The target is a plasmid stabilization protein from Sphingobacteriaceae, possibly a single domain of it, and the binder is a nanobody.

Target sequence: MDYGLYFLDEVKSDIREAKDLYKTQKPGLEKRFAQEIKKSILKLQNHPKSYEIRYKNIRSVFTEVFPYAIHFFIDDKLKQVVIIAILHQSRNQNINQDR

Starting nanobody: QVQLQESGGGLVMTGGSLRLSCAVSGRAFELYVIAWFRQAPGKEREFVSGMNLFDDSTYSADSVKDRFTISRDKTKNTVYLQMNSLKPEDTAVYYCAASDDFLLDRLSDEDDYDYWGQGTQVTVSS

A model of the two together, with the target as the first chain:
């Protein structure tokens, strides 16, 4: 359980967009969203290879409370989990675009 | 969940410099907001400088923004506060604090911080 984390710059935008959406819906909901995303990332860091490959080398984990998926691949040489997208489930088919 | 350990405090003359360190133990270092607060005797604890480790954004109190710089070393899971041009009014116990809310907008509210270190004394003499 020594995998590092790396986030593509697009993920920072993904999360900011979701945060702004939830904050607009109800103040405080964005904090709950952040907590659930962090929980999911910590869980996948423990056993990243236990998540099935959905496309090429891309794996996904779905958050439990919010309808989001975290898409990632494993860089075994650098021992990193590379997060490439965090998207609402309705947008999952866009992950095939260059990221 | 996360533990914070400050170091680097001490006695320094007016005009001098110190660098404080906050070692952050735990997983997912990048998913925290880290901030420095300080408390002088008889005063309320006040915000000094903070950094969102997820997007690298920073914010510093107006009283220190031209003299203090917050930074981090990802390979050591450590956040630094470089304090230059120190003044006697900078004398305080400095605390490192962390928030689980890595999407936090306003870094200056101490109520948003869930984890606190024990503090390190900085004393600036004439």
């Amino acid at each position: 359980m020594d995998y590092g984390l790396y986030f593509l710059d697009e993920v920072k935008s993904d999360i900011r967009e979701a945060k702004d959406l939830y904050k607009t819906q109800k103040p405080g909901l964005e904090k709950r969203f952040a907590q659930e995303i962090k929980k999911s990332i910590l869980k996948l860091q423990n056993h990243p290879k236990s998540y099935e490959i959905r496309y090429k080398n891309i794996r996904s984990v779905f958050t439990e409370v919010f309808p989001y998926a975290i898409h990632f691949f494993i860089d075994d040489k650098l021992k990193q989990v590379v997060i490439i997208a965090i998207l609402h489930q309705s947008r999952n088919q866009n992950i095939n675009q260059d990221r | 969940q996360v533990q914070l350990q400050e170091s680097g405090g001490g006695l320094v003359m007016t005009g001098g410099s110190l660098r404080l360190s906050c070692a952050v133990s735990g997983r997912a270092f990048e998913l925290y907001v880290i901030a420095w607060f300080r408390q002088a005797p008889g005063k309320e604890r006040e915000f000094v400088s903070g950094m969102n480790l997820f997007d690298d954004s920073t914010y510093s109190a107006d009283s220190v923004k031209d003299r203090f710089t917050i930074s981090r070393d990802k390979t050591k899971n450590t956040v630094y506060l470089q304090m230059n041009s120190l003044k006697p009014e900078d004398t305080a116990v400095y605390y490192c604090a962390a928030s689980d809310d890595f999407l936090l907008d306003r870094l200056s509210d101490e109520d948003d911080y869930d984890y606190w270190g024990q503090g390190t004394q900085v004393t600036v003499s004439s």

The site spans two helical stretches, Val11 to Lys23 and Glu30 to Gln45, and a strand carrying Leu5 and Phe7. Numbering runs sequentially along each chain, without an antibody scheme. All structures and binding effects here come from computation, not experiment. Each round mutates the working design, the best so far, and is compared with it.

## Round 1

Is Phe102→Asn predicted to enhance affinity, reduce it or leave it alone?

It is predicted to reduce it greatly. In CDR3, Phe102 rests against target Ile15, Ala34, Ile37 and Lys38, whereas the Asn variant has no reliable docked structure. A small polar amide probably cannot fill this largely hydrophobic patch.

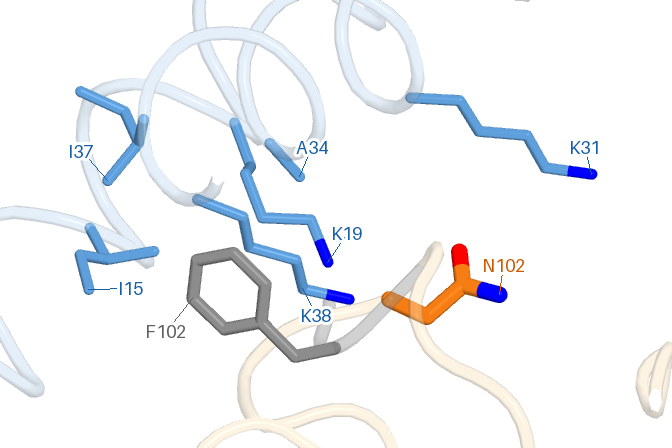
Phe102→Asn near target Ile15, Ala34, Ile37 and Lys38, with the old side chain gray, the new one orange and target residues blue. Throughout, dashed lines are the polar contacts of just the one model drawn; the text goes by what most predictions agree on, which may be fewer bonds.

## Round 2

What's the verdict on Glu30→Trp?

Unfavourable, with weaker predicted binding. The binder's Glu30, in CDR1, only grazes target Leu5 and Phe7, while Trp lies against both. The added contact does not explain the loss.

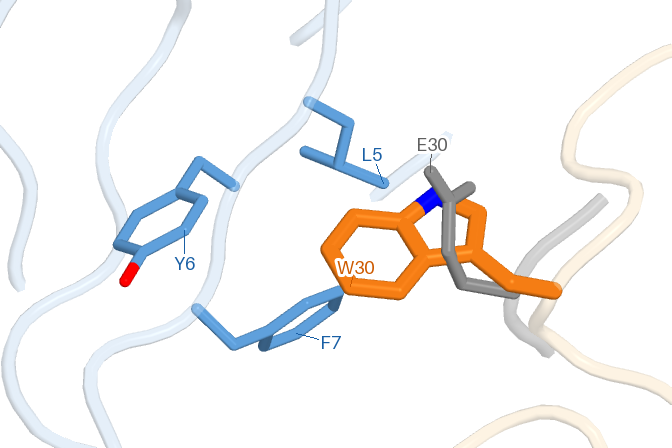
Binder Glu30→Trp beside target Leu5, Tyr6 and Phe7.

## Round 3

True or false: Leu104→Asn would cost the binder some binding.

True, the model predicts a loss. Leu104 in CDR3 has no lasting target contact. Asn reaches target Lys31, but the neighbouring Asp105 loses its salt bridge to target Lys23, which may outweigh the gain.

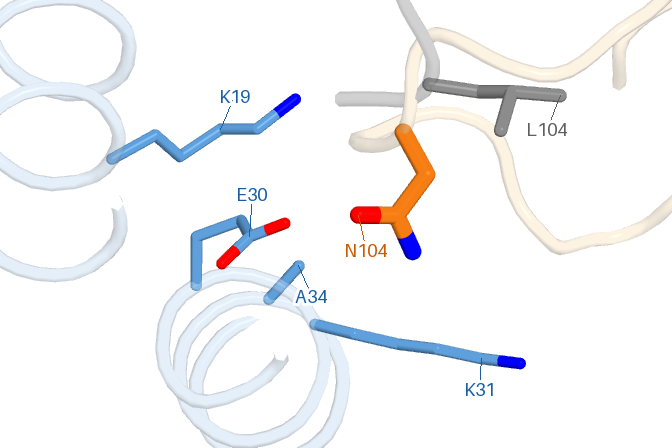
Leu104→Asn with target Lys19, Glu30, Lys31 and Ala34.

## Round 4

What happens to binding when the nanobody carries Leu31→Arg?

Predicted binding deteriorates sharply. Leu31 in CDR1 nestles against target Phe7, Lys38 and Ile41 and makes a backbone hydrogen bond to Lys38. With Arg, no dependable complex emerges, plausibly because a long, positive side chain suits neither the hydrophobic surface nor the lysine.

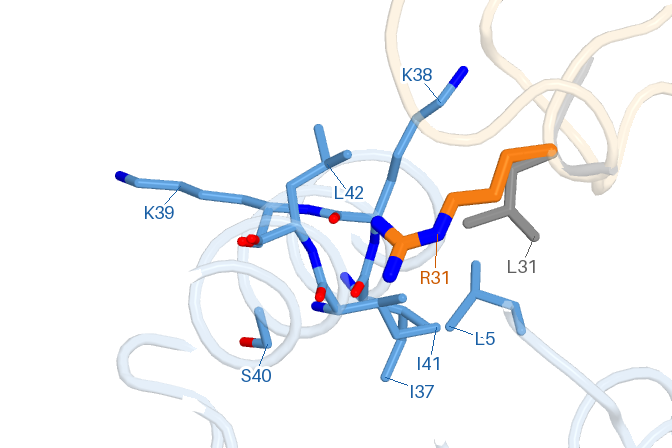
Leu31→Arg laid onto the earlier pose, near target Leu5, Lys38 and Ile41.

## Round 5

Is Asp55→Trp likely to strengthen binding?

Yes, it is predicted to. Asp55 in CDR2 just brushes target Lys12, while Trp covers Lys12, Ile15 and Arg16. Lysine and arginine have hydrocarbon stems, which probably give the ring a surface to lie on. Trp55 joins the working design.

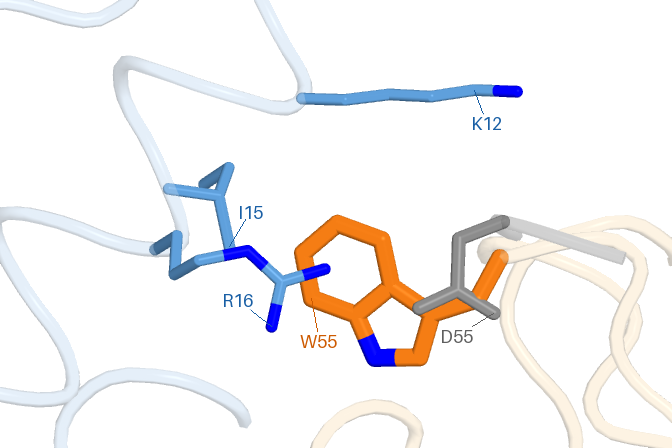
Asp55→Trp with target Lys12, Ile15 and Arg16.

## Round 6

Would you class Phe102→Trp as affinity-enhancing, affinity-reducing or neutral?

Affinity-enhancing, by prediction. In the working design, Phe102 contacts target Ala34 and Ile37. Trp also reaches Ile15 and Lys38 and hydrogen-bonds to the Ala34 backbone, so its larger ring and NH group may both help. Binder Leu31 gains contact with target Leu5, and Phe54 with target Val11. Trp102 is kept.

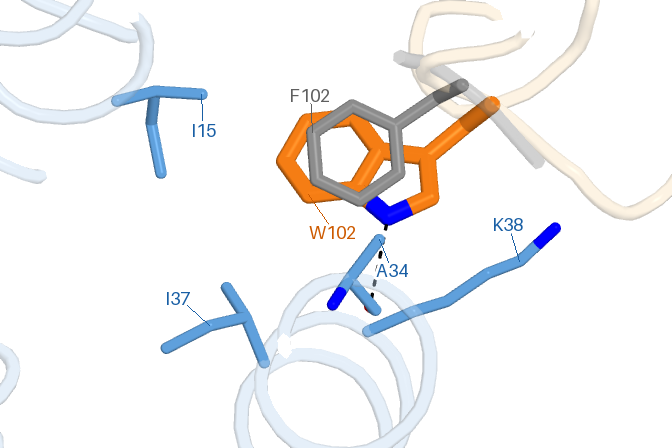
Phe102→Trp among target Ile15, Ala34, Ile37 and Lys38.

## Round 7

How do you judge Ala28→Leu?

Neutral, with predicted binding about unchanged. Ala28 in CDR1 skims target Leu5, Leu42 and Gln45. Leu settles against Lys38 and Leu42, and binder Asp101 gains packing with target Lys31. However, binder Leu31 loses target Leu5 and Ile41, so the effects may cancel. Ala28 stays.

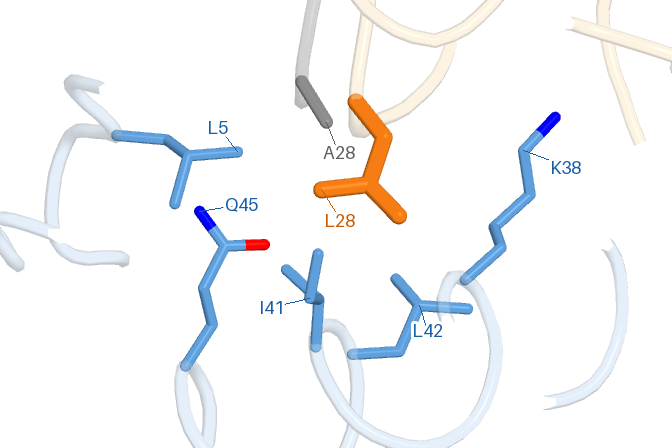
Ala28→Leu near target Leu5, Lys38, Leu42 and Gln45.

## Round 8

True or false: Asp105→Gln would give up some binding.

True, computed binding falls. Asp105 in CDR3 forms salt bridges with target Lys19 and Lys23, while neutral Gln offers only a hydrogen bond to Lys23. Binder Leu103 also loses its backbone hydrogen bond to Lys19. The paired lysines appear to prefer a negative charge.

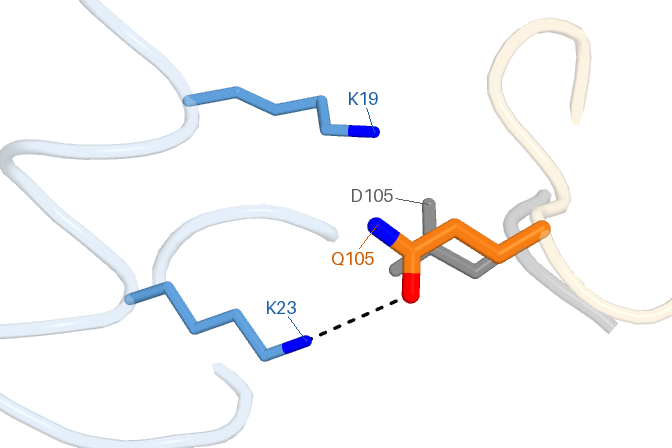
Asp105→Gln with target Lys19 and Lys23.

## Round 9

What becomes of binding with Glu30→Ser/Phe54→Ile/Trp55→Gly/Trp102→Phe?

It is expected to deteriorate greatly. Phe54 in CDR2 spans target Phe7, Val11, Lys12 and Ile15, but Ile retains only Phe7. Gly55 merely grazes Lys12, and Phe102 loses Ile15 and the Ala34 hydrogen bond. Ser30 is as peripheral as Glu was. Binder Asp101 also loses a salt bridge to target Lys31. Reduced packing is a plausible cause, though no single mutation can be blamed.

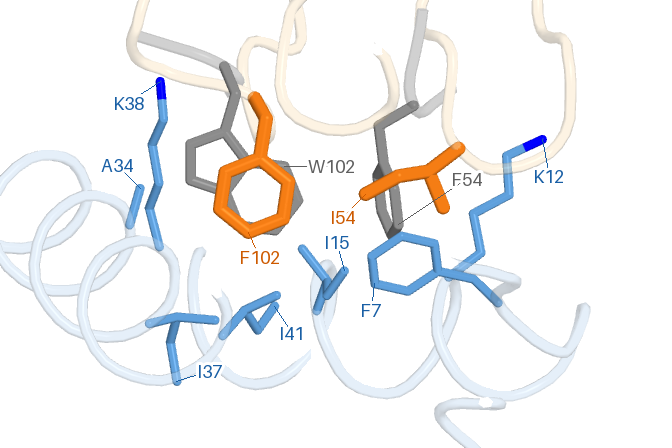
Trp102→Phe and Phe54→Ile with target Phe7, Lys12, Ile15, Ala34 and Ile37.

## Round 10

Is Phe54→Glu likely to tighten binding?

No, it is predicted to weaken it severely. Glu keeps target Phe7 but gives up Val11, Lys12 and Ile15. Binder Trp102 picks up Phe7 and Ile41, while Trp55 loses target Arg16 and Asp101 its salt bridge to Lys31. Despite the nearby lysine, position 54 seems to need a broad hydrophobic side chain.

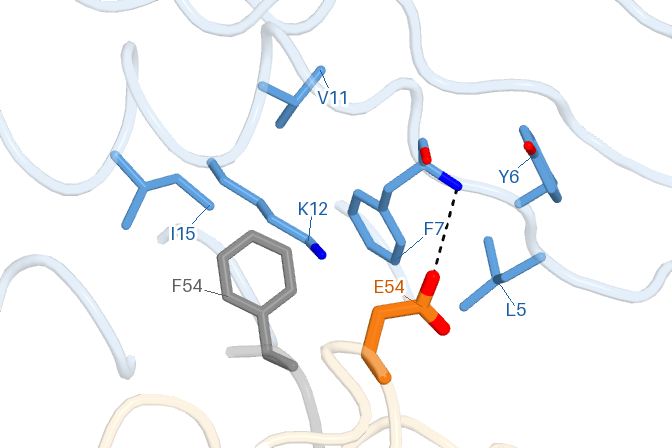
Phe54→Glu near target Phe7, Val11, Lys12 and Ile15.

## Round 11

Does Leu31→Phe/Tyr32→Asp/Asp100→Lys/Asp101→Gly raise affinity, lower it or do neither?

It lowers predicted affinity steeply, and no credible complex is found. Previously, Leu31 filled its hydrophobic patch, Tyr32 brushed target Lys38, and Asp100 and Asp101 in CDR3 formed salt bridges with target Lys38 and Lys31. Charge repulsion or crowding could contribute, but the mutations' effects cannot be separated.

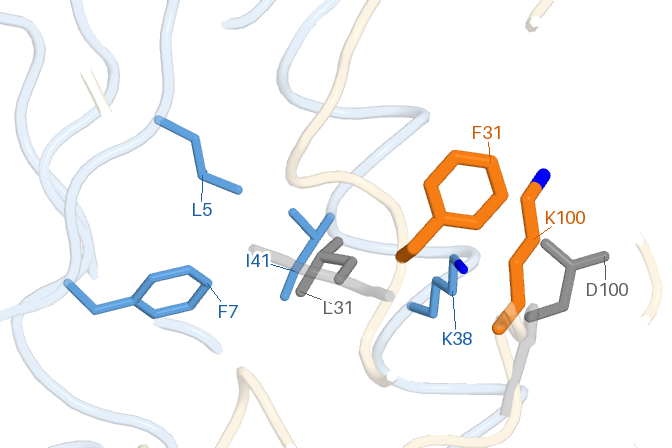
Leu31→Phe and Asp100→Lys laid onto the earlier pose, with target Leu5, Phe7, Lys38 and Ile41.

## Round 12

What's the verdict on Leu31→Pro?

Strongly unfavourable for predicted binding. Pro holds none of Leu31's contacts with target Leu5, Phe7, Lys38 and Ile41, and the nanobody shifts. Binder Tyr32, Trp55 and Trp102 gain contacts, but Phe54 loses target Val11 and Lys12, and Arg27 its hydrogen bond to target Asn46. Proline's short ring and constrained backbone probably cannot reproduce leucine's fit.

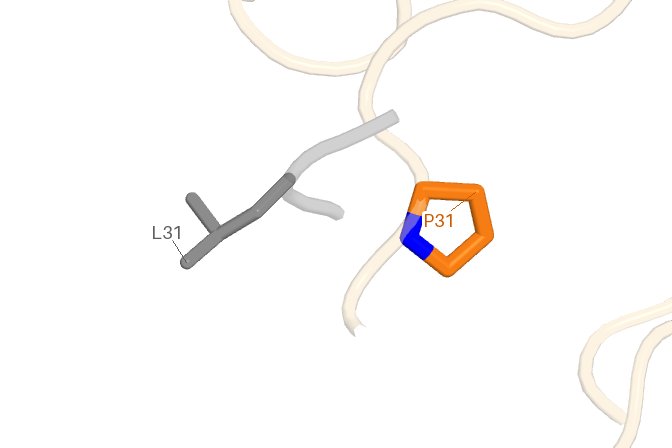
Leu31→Pro with the old binder laid onto the new pose, where no target residue is near enough to draw.

## Round 13

True or false: Ala28→Asn/Val33→Thr/Trp55→Pro/Leu107→Phe would cost some binding.

False; predicted binding increases. Asn28 turns a glancing contact into a hydrogen bond with target Gln45, and Pro55 covers Lys12, Ile15 and Arg16 as Trp did. Positions 33 in CDR1 and 107 in CDR3 have no lasting target contact before or after.

Binder Glu30 and Trp102 gain packing on target Phe7. Against that, the Arg27 hydrogen bond and Asp100 salt bridge disappear, and framework Arg72 approaches the like-charged target Lys12. No mutation can be credited alone, and all four are carried forward.

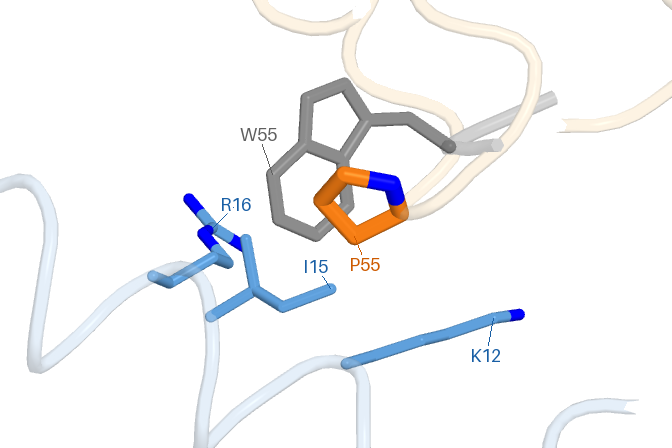
Trp55→Pro with target Lys12, Ile15 and Arg16.

## Round 14

What happens to binding with Trp102→Phe alone?

Modelled binding deteriorates. Phe keeps target Ala34, Ile37 and Lys38 but loses Phe7, Ile15 and the hydrogen bond to the Ala34 backbone. Binder Asp105 gains packing with target Lys23, apparently too little to compensate. This mirrors round 6.

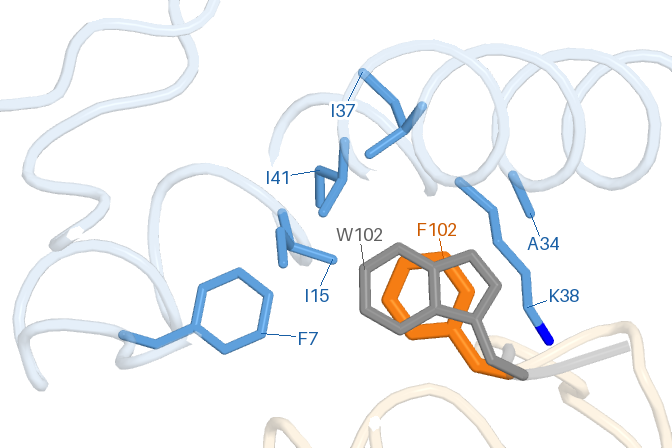
Trp102→Phe among target Phe7, Ile15, Ala34, Ile37 and Lys38.

## Round 15

Is Arg27→Ser/Asn28→Leu/Pro55→Ser/Asp100→Gln likely to strengthen binding?

No, the prediction is much weaker binding. Ser27 loses arginine's contact with target Asp2, and Leu28 trades the Gln45 hydrogen bond for packing on Leu42. Ser55 only brushes Lys12, and Gln100 loses the backbone hydrogen bond to Lys38. Binder Glu30 and Leu31 also lose target Phe7 and Leu5, respectively. These losses may add up, but their shares are unknown.

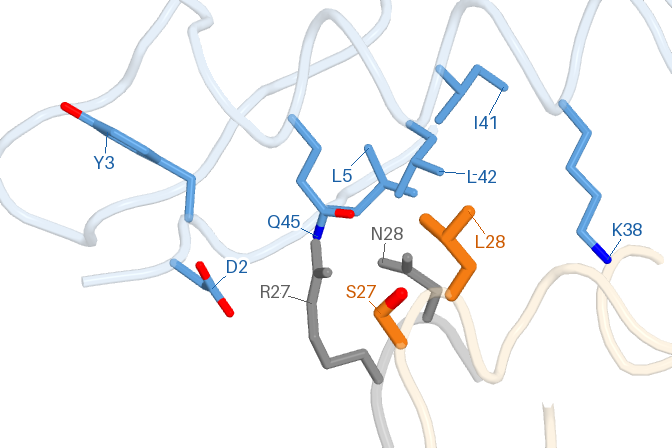
Asn28→Leu and Arg27→Ser with target Asp2, Leu42 and Gln45.

## Round 16

Is Trp102→Val affinity-enhancing, affinity-reducing or neutral?

Heavily affinity-reducing, by prediction. Trp102 spans target Phe7, Ile15, Ala34, Ile37 and Lys38, whereas the Val variant cannot be placed reliably on the target. Valine is hydrophobic but probably too small, and its side chain cannot hydrogen-bond.

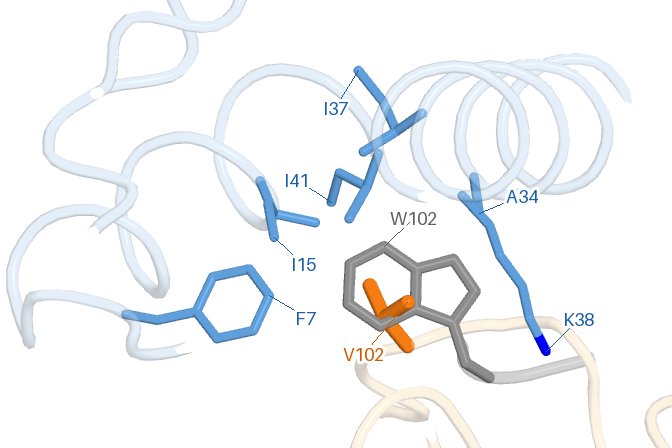
Trp102→Val near target Phe7, Ile15, Ala34, Ile37 and Lys38.

## What the target wants

The best design comes from round 13 and carries Ala28→Asn/Val33→Thr/Asp55→Pro/Phe102→Trp/Leu107→Phe relative to the start. Its predicted binding is far stronger, and its interface is modelled with confidence.

Final nanobody: QVQLQESGGGLVMTGGSLRLSCAVSGRNFELYTIAWFRQAPGKEREFVSGMNLFPDSTYSADSVKDRFTISRDKTKNTVYLQMNSLKPEDTAVYYCAASDDWLLDRFSDEDDYDYWGQGTQVTVSS

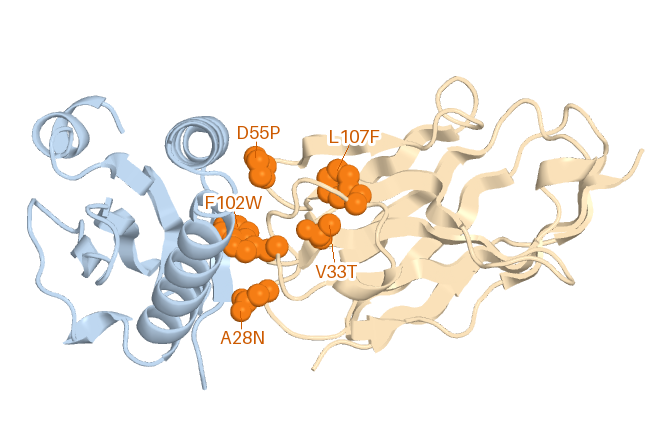
The whole final complex, with the target pale blue, the binder pale orange and side chains that differ from the start as orange spheres.

The predictions favor a hydrophobic core built on binder Leu31, Phe54 and Trp102. Position 102 does best with a large aromatic ring that can hydrogen-bond to target Ala34; Phe does less well, and Asn and Val far less. At position 55, they favor a side chain that covers target Lys12, Ile15 and Arg16, as Trp and Pro do.

Around the core, they favor a negative charge at 105 facing target Lys19 and Lys23, and keeping Leu104 beside it. Asn28, Asp100 and Asp101 supply further polar contacts, though their individual value is untested. The predictions argue against charged residues at 31 or 54, proline at 31 and tryptophan at 30, where extra contact comes with weaker modelled binding.